# Mutational analysis of a nanobody designed against RsfS

The target was the ribosomal silencing factor RsfS from Candidatus Edwardsbacteria.

Target sequence: MVSPGQQLAREIAHLTLNKKAFDVTVLDVRGLSTAADFFVIASGATDIQIRAIRRAIEEGLQPKGIKALHIEGEKTASWLLMDYVDVVVHIMQPRVRDYYNLEALWGDAPREEVKD

Starting nanobody, numbered sequentially along the chain: QVQLQESGGGTVQPGGSLKLSCSAAPELFSRLVQVGWFRQAPGQEREFVAGILLPVGYTYYADSVKGRFTISRDNAMNAVYLQMNSVKAEDTAVYYCAAARKVVDPGSVEGYDYWGQGTQVTVSS

This is the structural model for those sequences.
């Protein structure tokens, strides 16, 4: 059964694709992480694209009255984080994503690649 | 061979404030990705207090300290701080700074490779 948090994570993942995010992955970290229930991890090639992806998420969720509690990393936009409480979104340039390797930390978590 | 140094511990009255510092040599600090504060009271397990994910500046807090404690960093001083406000008797513990050169789950003790020796905080009237 899909929880509200899982539905939100999938919706956010699809919204990232509107601005050509790539390698978009949802991680189910319930019981594995103290930080969130779900992570959405997506790549953008440039700071400009990453900011556009962030805006697409915000605009797509606005009609539902869903706002991020916190957004970090806006200044450099090589790694931008959006905190939706149960769902934490990571939008990263590929080099930054490979370096920090977040997915390996929760490699045992069920994961879903989100396309088109 | 302590690579992290805590300071700022001491005795404080209930409702008071105290600021803890965790510092490292510049070459280590520049490579840190995540810093956390843990505490341990006598007879209890070490518990997560607060953490910071340095590349983005994102902060984490245990529910028991949310709204009262603030974690921050000072790159010029190669330090991370824990500002403790509105302290309570239950905040009495040895406070440990922990750090990793990789992303870790903030509450997972096993993920941190560097630990300080601890600084005592005592809340007493």
């Amino acid at each position: 059964m899909v929880s509200p948090g899982q539905q939100l994570a999938r919706e956010i993942a699809h919204l990232t694709l509107n601005k050509k995010a790539f390698d978009v992955t949802v991680l189910d970290v319930r019981g594995l992480s103290t930080a969130a229930d779900f992570f959405v991890i997506a790549s953008g090639a440039t700071d400009i694209q990453i900011r556009a992806i962030r805006r697409a998420i915000e605009e797509g969720l606005q009609p539902k009255g869903i706002k991020a509690l916190h957004i970090e990393g806006e200044k450099t936009a090589s790694w931008l984080l959006m905190d939706y409480v149960d769902v934490v979104v990571h939008i990263m340039q590929p080099r930054v994503r490979d370096y920090y390797n977040l997915e390996a930390l929760w490699g045992d978590a069920p994961r879903e690649e989100v396309k088109d | 061979q302590v690579q992290l140094q805590e300071s700022g511990g001491g005795t404080v009255q209930p409702g008071g404030s105290l600021k803890l510092s965790c510092s490292a040599a510049p070459e280590l600090f520049s490579r840190l990705v995540q810093v956390g504060w843990f505490r341990q009271a006598p007879g209890q397990e070490r518990e997560f207090v607060a953490g910071i994910l340095l590349p983005v500046g994102y902060t984490y807090y245990a529910d028991s300290v949310k709204g009262r404690f603030t974690i921050s960093r000072d790159n010029a001083m190669n330090a991370v701080y824990l500002q403790m406000n509105s302290v309570k008797a239950e905040d009495t513990a040895v406070y440990y700074c922990a750090a990793a050169r990789k992303v870790v789950d903030p509450g997972s003790v096993e993920g941190y490779d560097y630990w300080g020796q601890g600084t005592q905080v005592t809340v007493s009237s």

All structures, and every gain, loss or retention of binding, were computed rather than measured.

## Trial 1. Val56 to His

Mutating binder Val56 to His, in CDR2, merited attention because it severely impaired predicted binding, leaving the starting design as the incumbent. Valine had rested against target Trp79, and histidine additionally reached Glu72 and Leu81. Elsewhere, binder Val103 gained contact with target Trp79, but the Gly107 backbone lost its hydrogen bond to target Thr34. The larger, polar ring may have disturbed the seating of the binder.

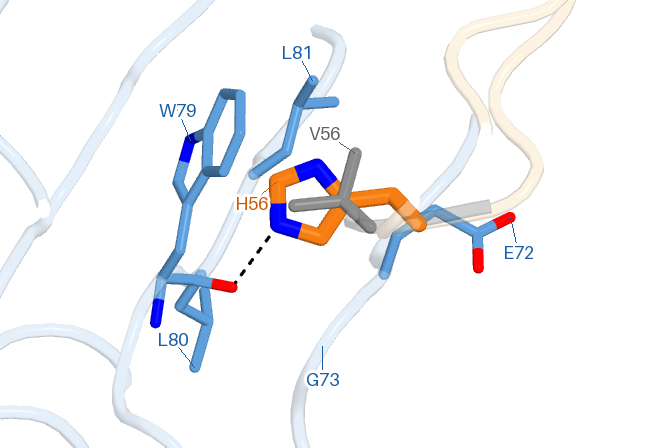
Val56 to His, with the old side chain gray, the new one orange and target residues, including Glu72, Trp79 and Leu81, blue. Here and below, any dashes link polar atoms that lie close in one sampled model; the description keeps to bonds found in a majority of the models.

## Trial 2. Val103 to Tyr

Changing binder Val103 to Tyr, in CDR3, seemed to enhance modelled affinity, and this variant became the incumbent. Valine had touched target Tyr100 and Leu102, whereas tyrosine lay against Leu102 and Leu105. Its broad ring probably covered these helical leucines more effectively.

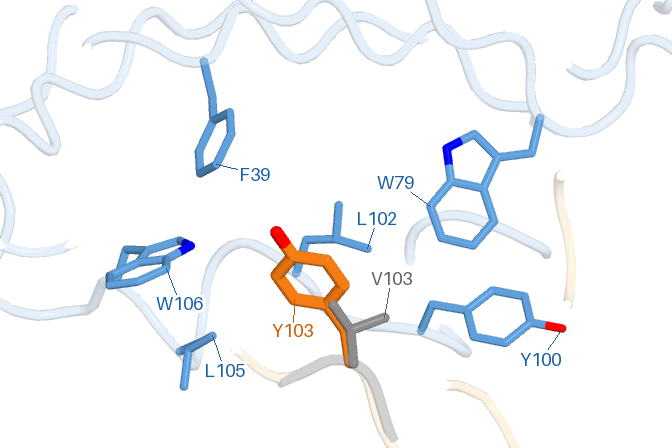
Val103 to Tyr beside target Tyr100, Leu102, Leu105 and Trp106.

## Trial 3. Gln34 to Ala, Asp105 to Glu, Pro106 to Ala

Together, Gln34 to Ala, Asp105 to Glu and Pro106 to Ala were predicted to make the nanobody a far looser binder than the incumbent. The variant could not be placed reliably. Previously, binder Asp105 had hydrogen-bonded to target Ser33 and Thr34 and touched Trp106, Pro106 had rested on target Ala35, and Gln34 had lacked a steady partner. Disruption at this target loop was plausible, although no mutation could be blamed individually.

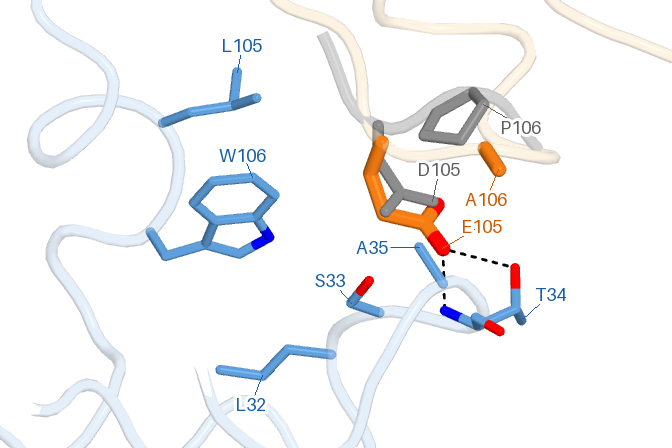
Asp105 to Glu and Pro106 to Ala near target Ser33, Thr34 and Ala35.

## Trial 4. Tyr60 to Phe, Tyr103 to Arg, Asp105 to Thr

The binder received Tyr60 to Phe, Tyr103 to Arg and Asp105 to Thr. The computed outcome was a steep decline in binding, with no dependable model of the complex. Phenylalanine retained the ring that had met target Ala35, but arginine introduced charge where tyrosine had covered leucines, and threonine removed the carboxylate facing target Ser33 and Thr34. Either of the latter changes could have been costly.

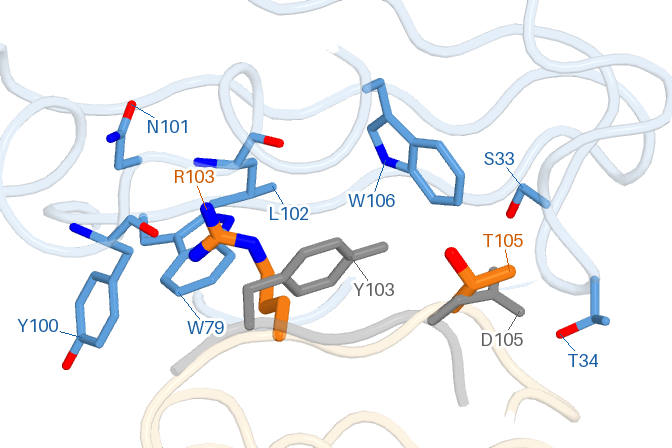
Tyr103 to Arg and Asp105 to Thr, superposed on the earlier pose, near target Ser33, Thr34 and Leu102.

## Trial 5. Gly57 to Ile, Val104 to Pro, Gly107 to Asn

With binder mutations Gly57 to Ile, Val104 to Pro and Gly107 to Asn, predicted engagement of the target waned sharply, and the bound arrangement became uncertain. Gly57 and Val104 had only grazed target Glu72 and Leu105, respectively, while the Gly107 backbone had hydrogen-bonded to target Thr34. Replacing glycines and adding proline may have restricted the shapes available to the binding loops.

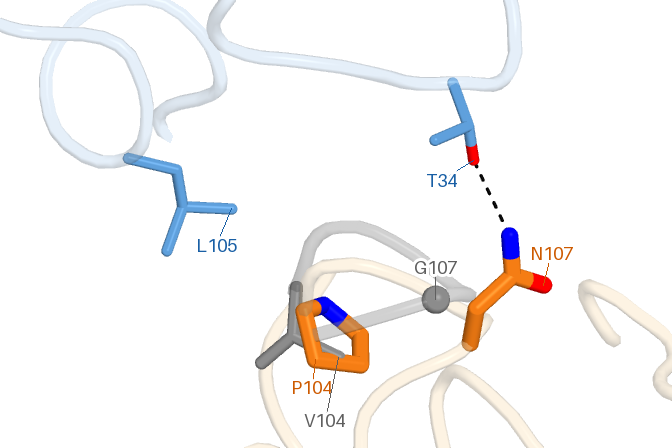
Gly107 to Asn and Val104 to Pro with target Thr34 and Leu105.

## Trial 6. Asp105 to Glu

For the binder carrying Asp105 to Glu alone, modelled binding deteriorated greatly. Glutamate kept the hydrogen bonds to target Ser33 and Thr34 but no longer packed against Thr34 or Trp106. Binder Pro106 also left target Ala35, and Gly107 lost its backbone hydrogen bond. Since charge was conserved, the extra methylene probably displaced this stretch of CDR3.

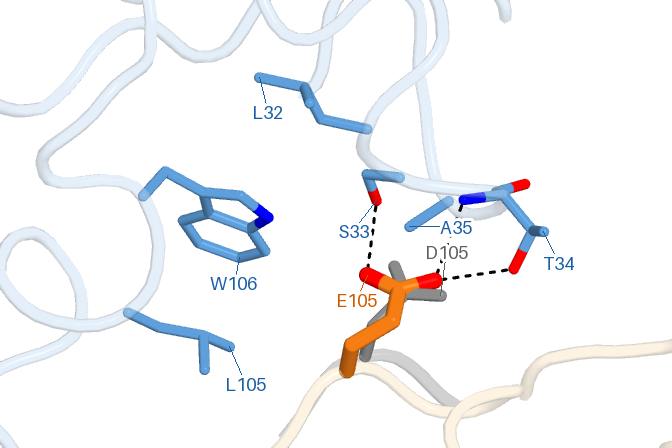
Asp105 to Glu beside target Ser33, Thr34, Ala35 and Trp106.

## Trial 7. Tyr60 to Phe, Tyr103 to Asp, Asp105 to Asn

Combining Tyr60 to Phe, Tyr103 to Asp and Asp105 to Asn in the binder was notable for greatly impairing predicted binding. No trustworthy pose emerged. Aspartate seemed ill suited to target Leu102 and Leu105, and asparagine offered the target loop a similar shape without the charge. These effects could not be separated from each other or from the loss of the Tyr60 hydroxyl.

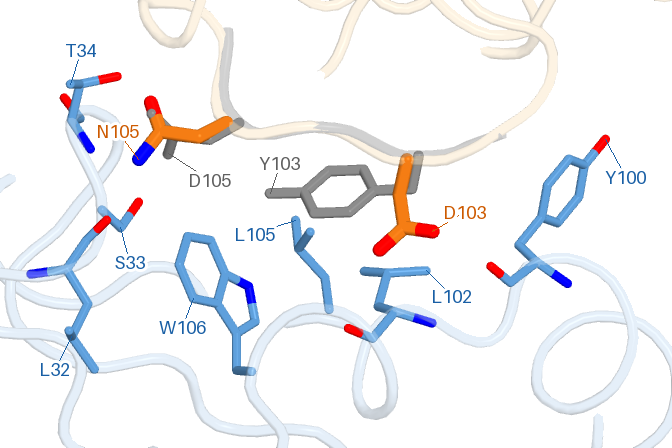
Tyr103 to Asp and Asp105 to Asn, superposed on the earlier pose, near target Ser33, Thr34, Leu102 and Leu105.

## Trial 8. Tyr58 to Ile

Mutating binder Tyr58 to Ile appeared to diminish computed affinity drastically, and left the binder's placement unresolved. This CDR2 tyrosine had lain across target strand residues Glu72, Leu81 and Asp83, hydrogen-bonding to Asp83. Isoleucine offered neither a flat ring nor a side-chain donor, suggesting that hydrophobicity alone was insufficient.

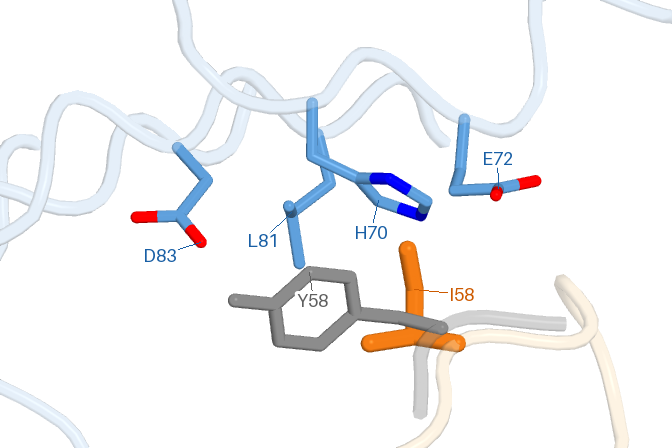
Tyr58 to Ile with target Glu72, Leu81 and Asp83.

## Trial 9. Asp105 to Ser

Asp105 to Ser was expected to make the nanobody a much looser binder than the incumbent. Its contacts could not be assigned with confidence. Although serine can form hydrogen bonds, it is shorter and neutral, and probably could not reproduce the carboxylate's hold on target Ser33 and Thr34.

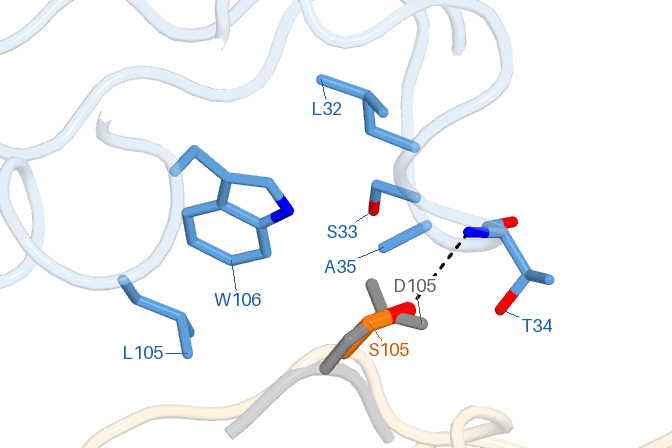
Asp105 to Ser near target Ser33, Thr34 and Trp106.

## Trial 10. Leu53 to Ala, Pro55 to Ile, Gly57 to Arg

The binder's CDR2 was altered by Leu53 to Ala, Pro55 to Ile and Gly57 to Arg. The result was a large decline in predicted binding, with a different pose. Binder residue 53 exchanged target Trp79 for Leu105, Ile55 retained proline's contacts with target Trp79 and Tyr100, and Arg57 formed a salt bridge with target Glu72. The new ion pair apparently did not compensate for the rearrangement.

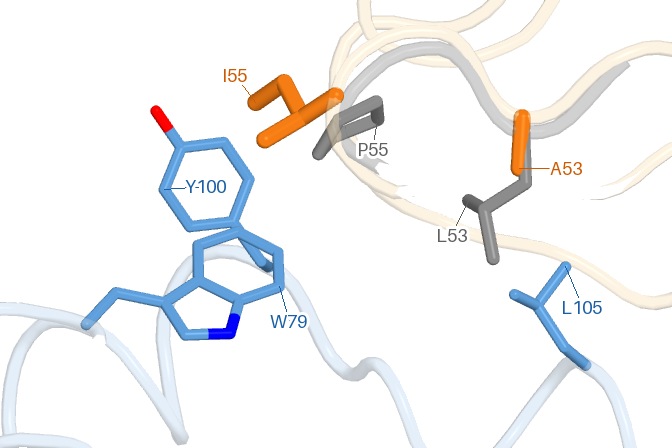
Pro55 to Ile and Leu53 to Ala near target Trp79, Tyr100 and Leu105, with the old binder superposed on the new pose.

## Trial 11. Tyr58 to Trp

After mutation of binder Tyr58 to Trp, modelled engagement persisted essentially unchanged, and the incumbent was retained. Tryptophan preserved the contact with target Leu81 and the hydrogen bond to Asp83, while trading Glu72 for Ala35 and Val88. Binder Tyr60 gained a hydrogen bond to the target Thr34 backbone. The contrast with isoleucine suggested that this site favored an aromatic hydrogen-bond donor.

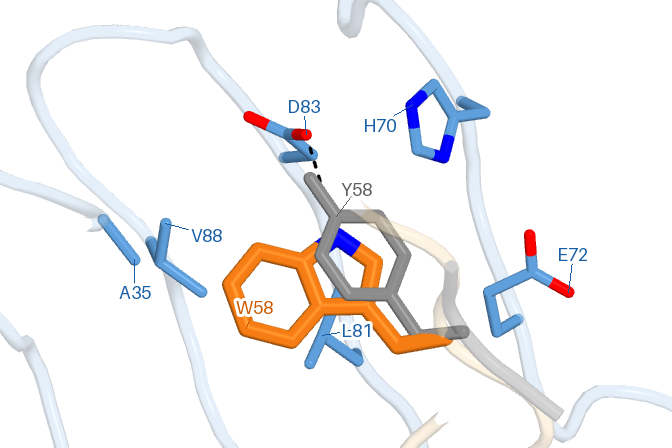
Tyr58 to Trp among target Ala35, Glu72, Leu81, Asp83 and Val88.

## Trial 12. Ser108 to Leu

For the binder carrying Ser108 to Leu, predicted binding improved, and the mutation joined Tyr103 in a new incumbent. Serine had made no persistent contact, whereas leucine reached target Thr34. It probably extended the surface that CDR3 buried against the target loop.

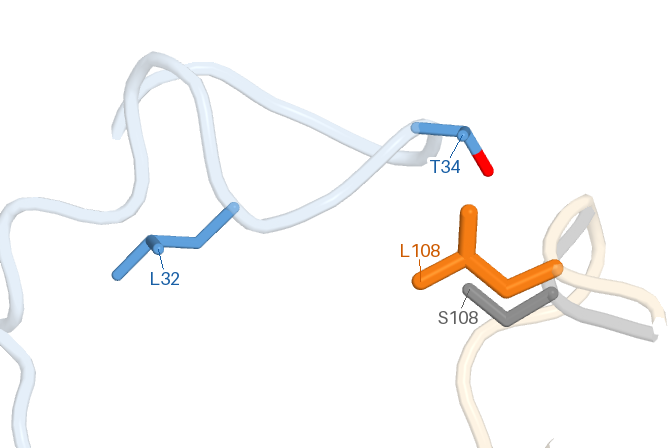
Ser108 to Leu beside target Leu32 and Thr34.

## Trial 13. Val33 to Ile, Asp105 to Ser, Val109 to Thr

Binder mutations Val33 to Ile, Asp105 to Ser and Val109 to Thr deserved note because together they severely impaired computed binding. No reliable complex was obtained. Val33, in CDR1, had touched target Tyr100, while Val109 had lacked a stable contact. Asp105 to Ser had been damaging alone and could have accounted for this result, leaving the other mutations' effects unknown.

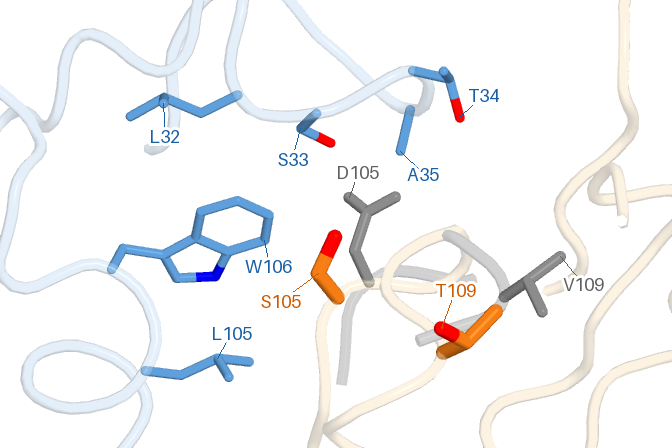
Asp105 to Ser and Val109 to Thr with target Ser33, Thr34 and Trp106.

## Trial 14. Gly107 to Ala

Changing binder Gly107 to Ala seemed to diminish predicted affinity greatly. Alanine touched target Thr34 but lacked glycine's backbone hydrogen bond. Although binder Tyr103 gained contact with target Trp106, Asp105 lost its hydrogen bond to target Ser33 and its packing against Ser33 and Thr34. Even a methyl group apparently crowded this close approach between loops.

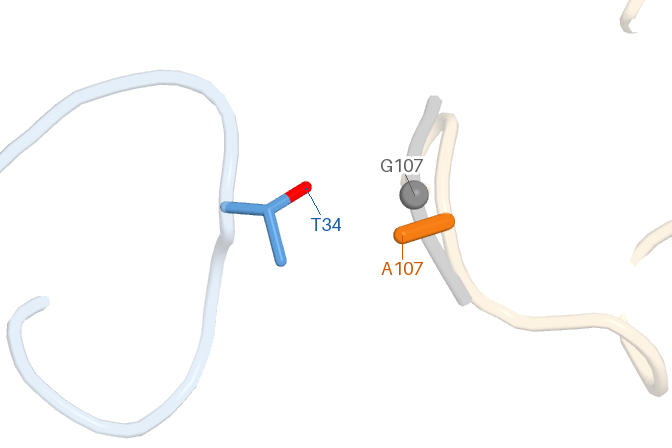
Gly107 to Ala beside target Thr34.

## Trial 15. Leu28 to Ser, Val56 to Ile, Leu108 to His

Leu28 to Ser, Val56 to Ile and Leu108 to His were jointly predicted to give a tighter binder, which became the incumbent. Binder Val56 had contacted target Glu72 and Trp79 in the preceding incumbent, and isoleucine added Gly73 and Leu81. His108 replaced packing against target Thr34 with a hydrogen bond to the Leu32 backbone. Binder residue 28 had no steady contact in either form.

No mutation was tested alone, so credit could not be assigned. Histidine at position 56 had reached similar partners with the opposite outcome, hinting that an aliphatic side chain suited this patch better.

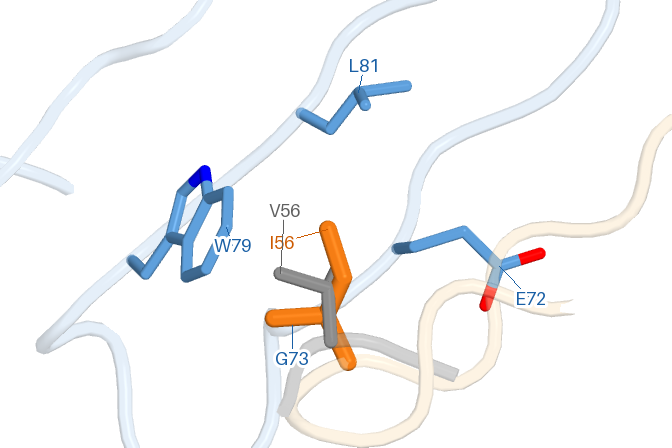
Val56 to Ile with target Glu72, Gly73, Trp79 and Leu81.

## Trial 16. Ile56 to Trp, Tyr58 to Arg, Val104 to Met

The binder received Ile56 to Trp, Tyr58 to Arg and Val104 to Met. The outcome was a steep decline in modelled binding, and the pose shifted. Trp56 hydrogen-bonded to the target Trp79 backbone, Met104 reached target Ser33 and Trp106, and Arg58 formed a salt bridge with target Glu72 while abandoning Leu81 and Asp83. Binder Ser30 and Arg31 picked up target Tyr99, but binder Leu53, Pro55 and Tyr60 lost target Trp79, Tyr100 and Ala35, respectively. The lost contacts probably outweighed the new ones.

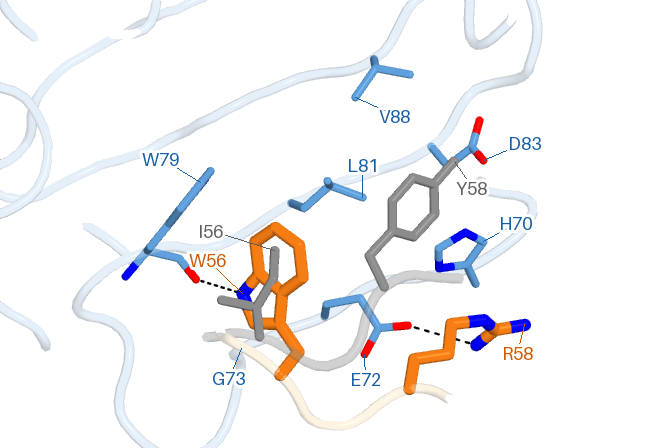
Ile56 to Trp and Tyr58 to Arg near target His70, Glu72, Trp79, Leu81 and Asp83.

## The final design and the target's preferences

The best design came from trial 15 and was predicted to bind far better than the starting nanobody, with a confidently modelled interface. Its net mutations were Leu28 to Ser, Val56 to Ile, Val103 to Tyr and Ser108 to His.

Final sequence: QVQLQESGGGTVQPGGSLKLSCSAAPESFSRLVQVGWFRQAPGQEREFVAGILLPIGYTYYADSVKGRFTISRDNAMNAVYLQMNSVKAEDTAVYYCAAARKYVDPGHVEGYDYWGQGTQVTVSS

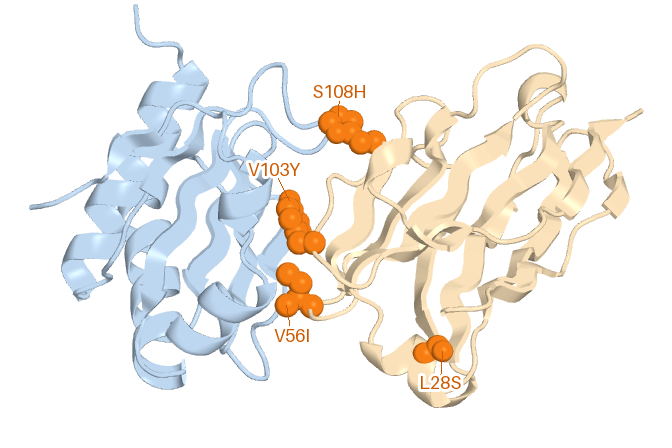
The final complex, with the target pale blue, the binder pale orange and side chains differing from the start as orange spheres.

At the target loop from Leu32 to Ala35, the predictions favored a close fit built on binder Asp105 and Gly107, with Pro106 and Tyr60 resting on target Ala35. Binder position 108 offered room to extend this contact, through leucine or, alongside other mutations, histidine.

On the target strands, they favored an aromatic donor at binder position 58, tyrosine or tryptophan, covering target Leu81 and hydrogen-bonding to Asp83. Nonpolar binder Leu53, Pro55 and Ile56 gathered around target Trp79. In the helical region, tyrosine was preferred to valine at binder position 103, against target Leu102 and Leu105, while binder Val33 and Pro55 met target Tyr100.

The predictions disfavored lengthening or neutralizing binder Asp105, adding a side chain at 107, and placing histidine at 56 or isoleucine at 58. Charge at binder position 103 and arginines paired with target Glu72 also fared poorly, although these were tested only in combinations. New contacts appeared to help only when the existing fit at the target loop and strands was preserved.